# Reshaping a minibinder for a Marinobacter antitoxin

The target is a putative antitoxin component of a toxin-antitoxin system from Marinobacter (TIGR02293 family), possibly a single domain of the protein.

Target sequence: MPSRRITKIRVSETEVLIALPLGVLADSGFKDGQLIQVTVEDGTIILNSGEQGSTGDNLDGLVAQIHMKALDLFEGDEAARDRWMRSPIRALGWKSPDQMLQSVEDIETLCLVIGRLDRGSFP

Starting binder, 72 residues: SPKYYRNTWIIIDDGEIYIIRLDREKGIITVTAPDGRTATMPYPAKPKDIKDFVLKIAGNEKVADIVARLLA

In silico complex, binder last:
């Protein structure tokens, strides 16, 4: 029978360690030294890659990029950008851009909408 | 244009390790149970369908609830 994938927690003075079998890293695509998000929910530990690719580090980094893209759309007018970020948008199913900052998928959708507005904002 | 990212979670419950992968380009969710069994389902999907799928492959309702919320 294949062995179950289990781990144990090790505690030191400076850190808590969770050892992941190499097979888990291979199946997940996590890499040595990768920055990850750790959350705990009712005793369950959730490790999520922050997708440290060339476009952003984590969700906070992607949100910062959205704010910069939106600022460029409004030619540096922060007040106009902020008003737009709060406004319900038809292309977003009448959600505001602020409501689209909760997941990578939502942020990608918002990026597409900003791109359309930037290309067509003058007709 | 924005880049499409793969999303991966490792969930550890009572020392047992579950791997959840989302491939938005292929439209699939992949779940690997602690015994190494791996199965896929379509994405997007309703939270109930995701929960039922994860419960079937992983046998852990708490993990299934977490995954359904993460991917909903």
């Amino acid at each position: 029978m294949p062995s179950r994938r289990i781990t144990k927690i090790r505690v030191s003075e400076t850190e808590v360690l969770i050892a992941l079998p190499l097979g888990v890293l291979a199946d997940s695509g996590f890499k040595d030294g990768q920055l990850i998000q750790v959350t705990v929910e009712d005793g369950t530990i959730i490790l999520n890659s922050g997708e440290q690719g060339s476009t952003g580090d984590n969700l906070d980094g992607l949100v910062a990029q959205i704010h910069m893209k939106a600022l460029d759309l409004f030619e540096g007018d922060e007040a106009a950008r902020d008003r737009w970020m709060r406004s319900p948008i038809r292309a977003l199913g009448w959600k505001s851009p602020d409501q689209m900052l909760q997941s990578v998928e939502d942020i990608e959708t918002l990026c597409l909408v900003i791109g359309r507005l930037d290309r067509g904002s003058f007709p | 244009s924005p880049k499409y990212y793969r999303n991966t979670w490792i969930i550890i419950d009572d020392g047992e390790i579950y791997i959840i992968r989302l491939d938005r380009e292929k439209g699939i969710i992949t779940v690997t149970a602690p015994d190494g069994r791996t199965a896929t389902m379509p994405y997007p999907a309703k939270p109930k369908d995701i929960k039922d799928f994860v419960l079937k492959i992983a046998g852990n309702e708490k993990v299934a609830d977490i995954v359904a919320r993460l991917l909903a």

The site centers on an exposed strand edge at target I45 and L47, which pairs with the binder's first strand. The binder's second strand runs beside target R5 to T7 and over target V24 to S28. Every structure and binding effect here is computed from modelled interfaces, not measured.

Each candidate is compared with the parent sequence, the best design so far. Residues belong to the binder unless marked as the target's.

## 1. R21->Q/R24->E

Once the R21->Q/R24->E variant is considered, binding is expected to stay level with the parent sequence, which is retained. On the second strand, glutamine keeps arginine's hydrogen bond to the backbone of target D27 but gives up packing on target S28. A neutral donor apparently suffices. Loop position 24 has no lasting contact in either form.

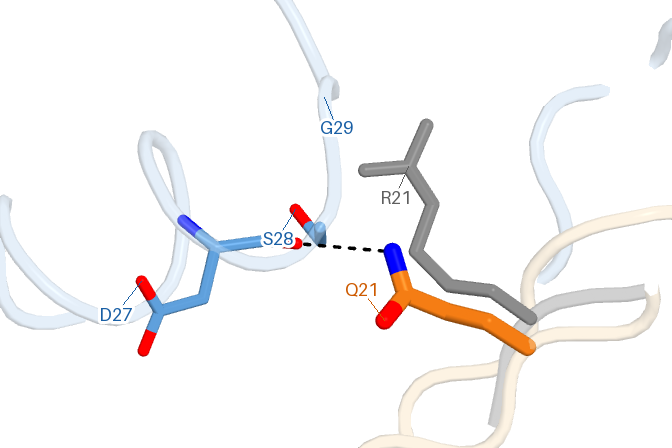
R21->Q beside target D27, S28 and G29, with the old side chain gray, the new one orange and target residues blue. The close-ups each come from a single predicted structure, whose polar contacts are dashed; the text follows the consensus of the predictions, so the two can differ.

## 2. L22->A/R24->E

L22->A/R24->E makes predicted binding no different, so the parent sequence stands. Neither second-strand position 22 nor loop position 24 holds onto the target before or after, which probably explains why trimming one and reversing the other's charge matters little.

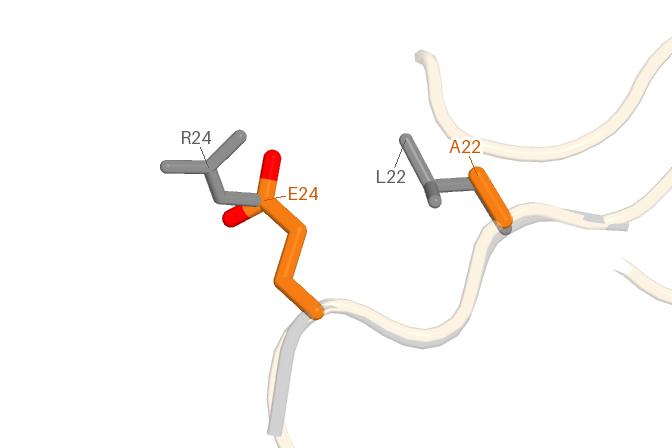
L22->A and R24->E, old binder overlaid on the new pose, with no target residue close enough to draw.

## 3. P2->L/T8->N

The P2->L/T8->N variant's predicted engagement with the target intensifies, and it becomes the parent sequence. P2, in the N-terminal loop, had no stable contact, whereas leucine nestles against target L62, Q65, E108 and C111. Nearby, K3 gains a backbone hydrogen bond to target Q65, and Y4 packs on target L62 and hydrogen bonds to target E108.

On the first strand, N8 keeps threonine's contact with target F30 but loses those with target S28, N48 and S49. A hydrophobic anchor for the loop is the plausible benefit, although neither change is tested alone.

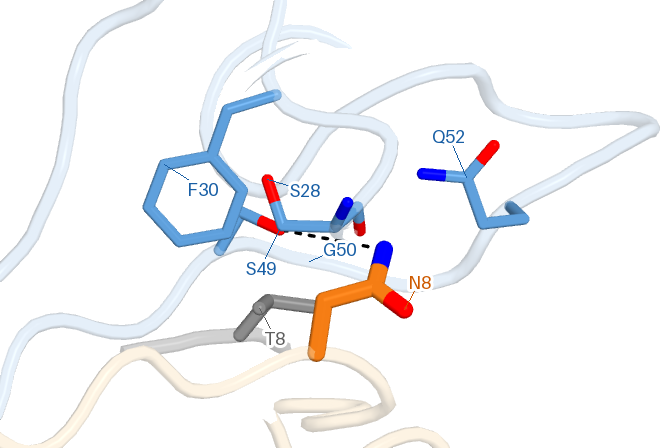
T8->N among target S28, F30, S49, G50 and Q52.

## 4. Y5->E/E25->K

With Y5->E/E25->K, binding is expected to increase, and both changes enter the parent sequence. Y5 only grazed the target loop around S49 and G50. E5 pairs backbones with target E51, and both hydrogen bonds to and rests against target G53. A slimmer polar residue may fit this glycine-rich stretch better than a ring. Loop position 25 has no persistent contact either way, though a contribution from its charge remains possible.

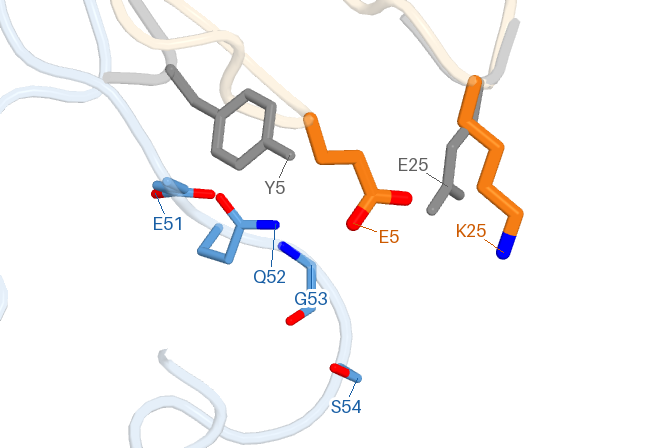
Y5->E and E25->K with target E51 to S54, old binder overlaid on the new pose.

## 5. P47->A/K62->R

P47->A/K62->R leaves modelled binding about the same and is not carried forward. Position 47, in the first helix, stays clear of the target. In the second helix, K62 formed a salt bridge with target D42 and hydrogen bonds to that residue's backbone and target T44, while arginine merely brushes both residues. These polar links seem dispensable, at least while the positive charge remains.

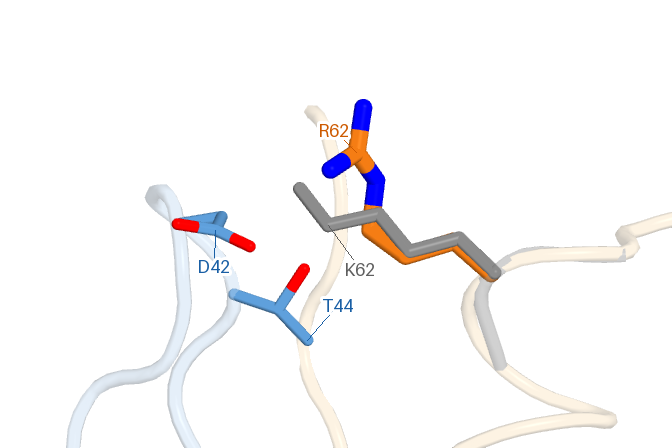
K62->R near target D42 and T44, old binder overlaid on the new pose.

## 6. K3->Y/K46->S

The K3->Y/K46->S variant's predicted engagement fades, and the parent sequence stays. Y3 keeps the backbone hydrogen bond to target Q65 and adds packing there, while Y4 stops packing on target E51. Loop position 46 has no regular contact as lysine or serine. The contacts do not clearly explain the decline or assign it to either change.

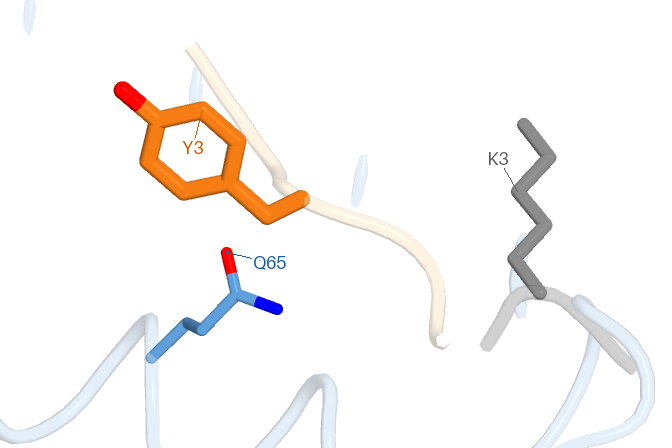
K3->Y beside target Q65, old binder overlaid on the new pose.

## 7. I12->V/K62->M

Once I12->V/K62->M is considered, binding is expected to decrease, so the candidate is dropped. First-strand I12 packed on target T7 and I18. Valine, a carbon shorter, loses that packing and keeps only the backbone pairing with target I45. M62 touches target D42 but cannot make lysine's polar links, and Y4 loses its bond to target E108.

Since candidate 5 tolerates losing those lysine links, poorer filling at 12 is the likelier cause, though removing the charge at 62 may also count.

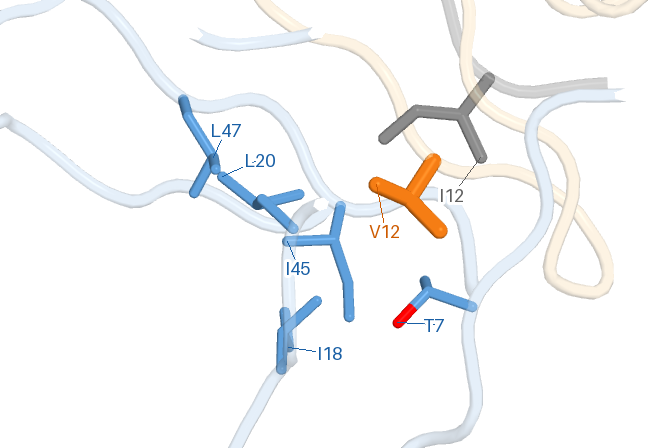
I12->V amid target T7, I18, L20, I45 and L47.

## 8. I12->D/R21->T

I12->D/R21->T makes predicted binding much weaker, and the parent sequence is kept. D12 still pairs with the backbone of target I45, but it loses the packing on target T7 and I18 and brings a charge into hydrophobic surroundings, which is usually costly. T21 appears too short to bond to target D27 and only skims target S28. I17 also comes away from target P21. Both changes may contribute.

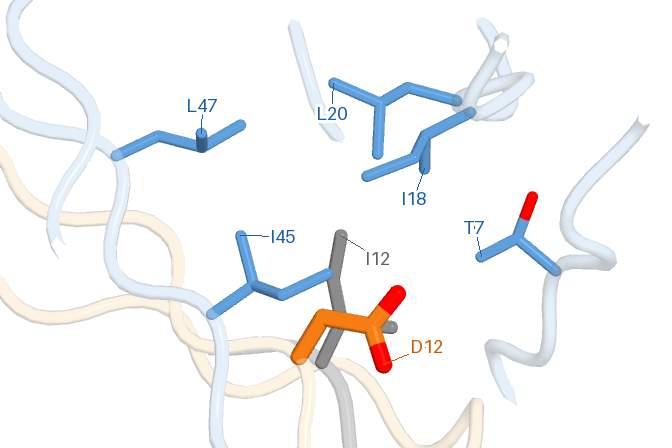
I12->D amid target T7, I18, L20, I45 and L47.

## 9. N7->L/I12->Q

The N7->L/I12->Q variant's predicted engagement falls sharply, and it is discarded. No reliable pose emerges, so its contacts cannot be read. N7, on the first strand, only lightly touched target N48 to G50, while I12 packed on target T7 and I18. A polar amide in that greasy spot is the natural suspect, consistent with the other changes at 12, but L7 cannot be cleared.

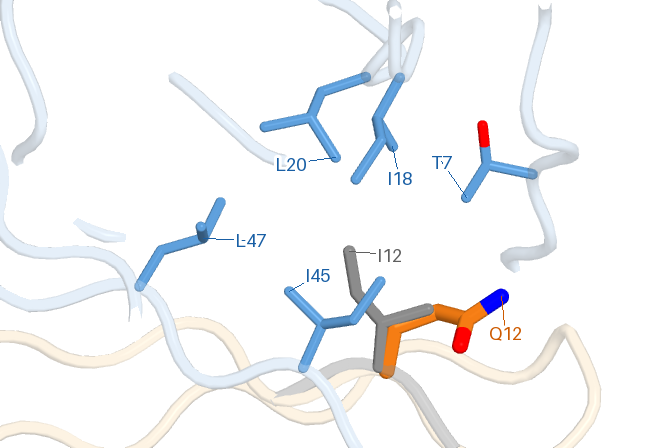
I12->Q with target T7, I18, L20, I45 and L47, the variant overlaid on the earlier design's pose.

## 10. Y4->V/R21->A

With Y4->V/R21->A, binding is expected to decrease, leaving the parent sequence in place. Y4 lay against target G50 to Q52 and L62 and hydrogen bonded to target E108. Valine has neither the reach nor the hydroxyl and hardly meets target E51 and Q52. S1, L2 and K3 shed contacts too, suggesting that the tyrosine steadies the loop. A21 also loses arginine's hold on target D27 and S28, so the cost may be shared.

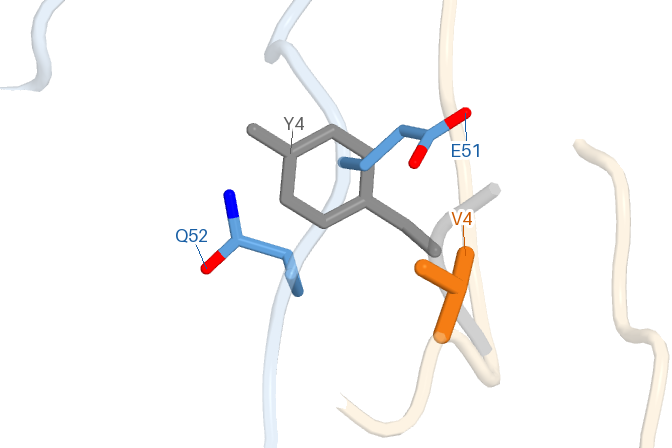
Y4->V near target E51 and Q52, old binder overlaid on the new pose.

## 11. S1->D/E5->R

S1->D/E5->R makes modelled binding weaker and is set aside. D1 loses serine's backbone hydrogen bond to target K69. R5 gives up glutamate's bonds to target E51 and G53, and Y4 no longer packs on target E51. Binder R6 gains hydrogen bonds to target Q37 and N48, but these apparently do not compensate for a looser N-terminal loop.

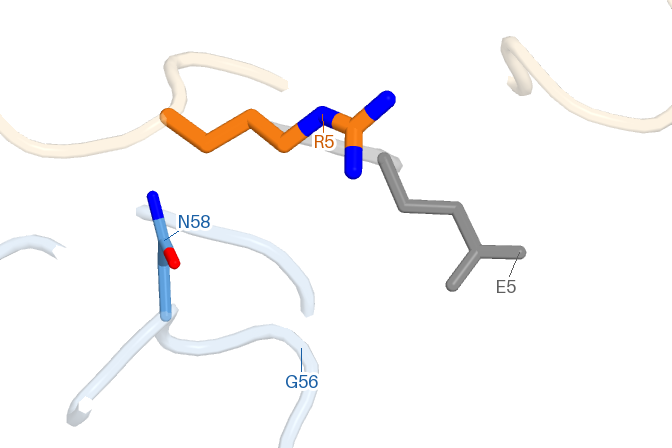
E5->R near target G56 and N58, old binder overlaid on the new pose.

## 12. K3->Y/R24->A

The K3->Y/R24->A variant's predicted engagement intensifies greatly, making it the new parent sequence. Y3 preserves the backbone hydrogen bond to target Q65. R24 had no stable contact, but A24 bonds through its backbone to target N58. Y4 adds backbone bonds to target E51 and N58 and packs on target T55, while L2 lets go of target Q65 and N8 of target F30.

Candidate 6 carries K3->Y on the same parent sequence with a predicted decline, so the partner change matters. Perhaps the small alanine lets the target's loop settle closer, with or without help from Y3.

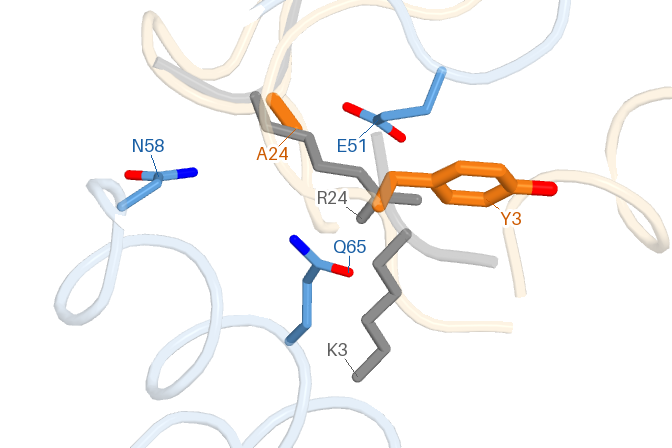
K3->Y and R24->A with target E51, N58 and Q65, old binder overlaid on the new pose.

## 13. S1->N/E16->K

Once S1->N/E16->K is considered, binding is expected to drop steeply, and the parent sequence holds. N1 retains the backbone bond to target K69. On the second strand, E16 formed a salt bridge with target R4, whereas lysine loses it and only grazes target R5 and I6. A positive charge beside the target's arginines is the likely problem. Y4 and E5 also lose their bonds to target E51.

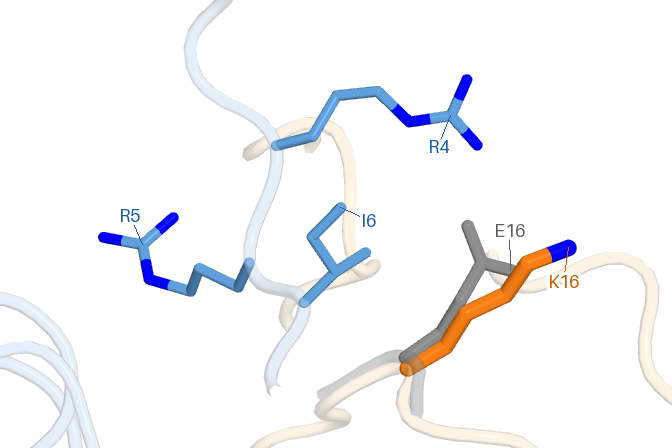
E16->K beside target R4, R5 and I6.

## 14. Y3->H/G15->D

Y3->H/G15->D makes predicted binding weaker, so neither change is kept. H3 maintains the backbone bond to target Q65, and D15, in the turn between the first two strands, still pairs with target T7. The contacts do not account for the result. Glycine may allow a turn shape that aspartate finds harder to adopt.

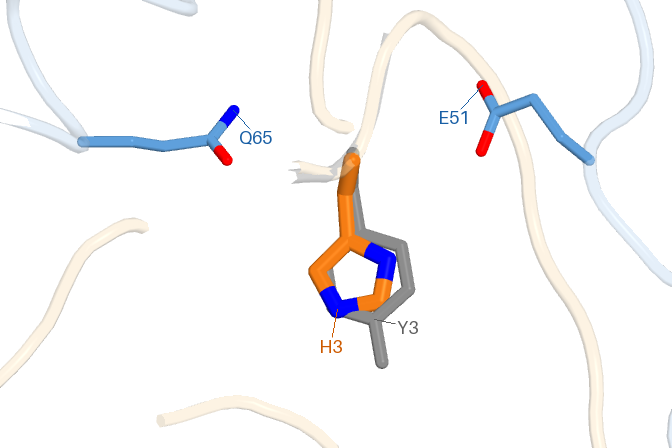
Y3->H near target E51 and Q65.

## 15. Y4->F/Y43->H

The Y4->F/Y43->H variant's predicted engagement fades markedly, and it is rejected. Without a hydroxyl, F4 cannot hydrogen bond to target E108, and it leaves target E51, T55, N58 and L62 for target S49 and G50. S1, L2 and E5 lose contacts as well. In another loop, H43 loses tyrosine's hydrogen bond and packing with target Q65. A ring alone seems insufficient at 4, though both changes remove contacts.

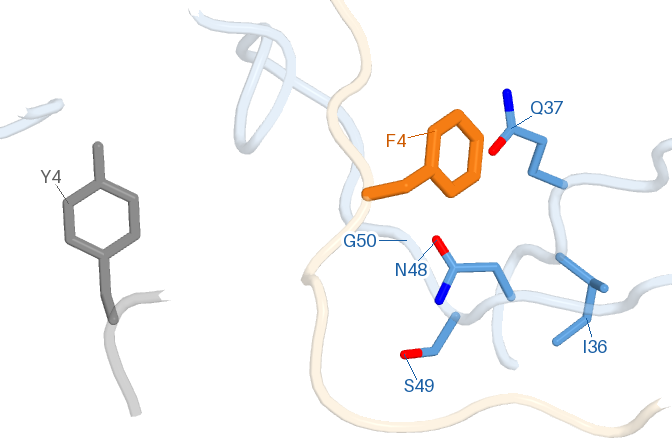
Y4->F with target I36, Q37 and N48 to G50, old binder overlaid on the new pose.

## 16. I17->T/K46->R

With I17->T/K46->R, binding is expected to decrease greatly, and the parent sequence remains. Second-strand I17 paired backbones with target R5 and packed among target R5 to T7, P21 and V24. The smaller, polar threonine instead meets target W84 and L117, outside the original site, while I12, R21 and A24 lose contacts. Position 46 gives up only a faint touch on target M68 and L71, so losing the hydrophobic core contact at 17 probably dominates.

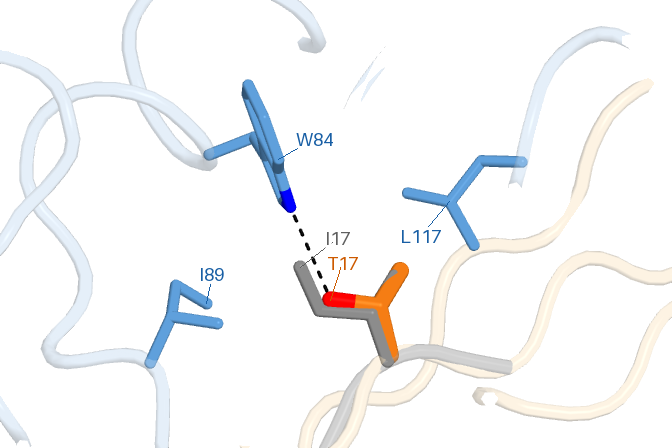
I17->T with target W84, I89 and L117, old binder overlaid on the new pose.

## 17. Y4->R/P34->L

Y4->R/P34->L makes modelled binding far weaker and is not adopted. Despite the acidic residues nearby, arginine at 4 only brushes target E51 and N58, losing tyrosine's packing and its bond to target E108. Loop residue L34 keeps the backbone pairing with target R5 but lacks proline's packing on target R4. I12 and I17 also lose some packing, so either change could be responsible.

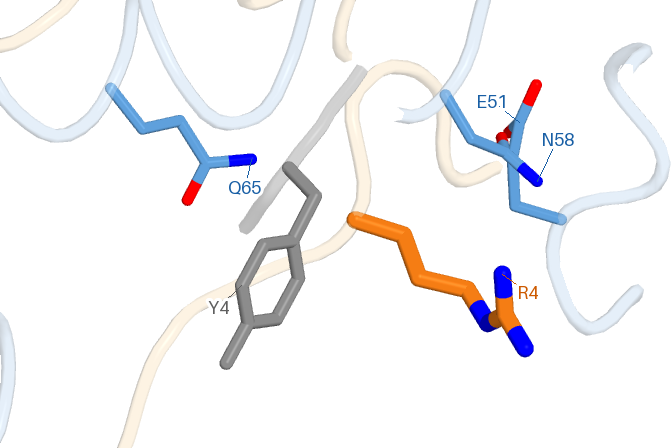
Y4->R near target E51, N58 and Q65, old binder overlaid on the new pose.

## What this target wants from a binder

The best design is candidate 12, which carries P2->L/K3->Y/Y5->E/T8->N/R24->A/E25->K. It has a confidently modelled interface and is predicted to bind far better than the start.

Final sequence: SLYYERNNWIIIDDGEIYIIRLDAKKGIITVTAPDGRTATMPYPAKPKDIKDFVLKIAGNEKVADIVARLLA

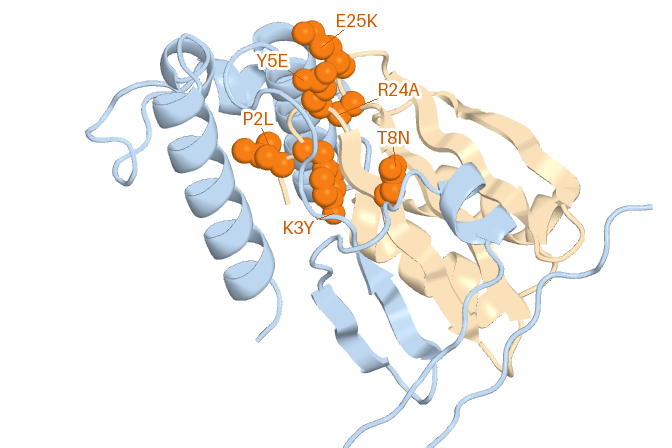
The final complex, with the target pale blue, the binder pale orange and side chains that differ from the start as orange spheres.

The predictions favor a hydrophobic core built on strand pairing. I10 and I12 pair with target L47 and I45, while I17 and I19 cover the patch around target V24. Isoleucine is favored at 12 and 17, where every candidate with a smaller or polar replacement is predicted to lose ground.

They also favor an anchored N-terminal loop, with leucine at 2 against target L62, I107 and C111, tyrosine at 4 offering both a ring and a hydroxyl for target E108, and glutamate at 5 along target E51 to S54. Alanine at 24, in combination with Y3, goes with close contact to target N58, and in the final model K25 forms a salt bridge with target D57.

At the edges, the models prefer an acid at 16 facing target R4, a long hydrogen-bond donor at 21, and retention of G15, P34 and Y43. Positions 22 and 47 appear tolerant, as does arginine at 62. Because changes come in pairs, each preference is an inference, but the predictions argue most strongly against polar groups in the core, a positive charge at 16 and replacing Y4.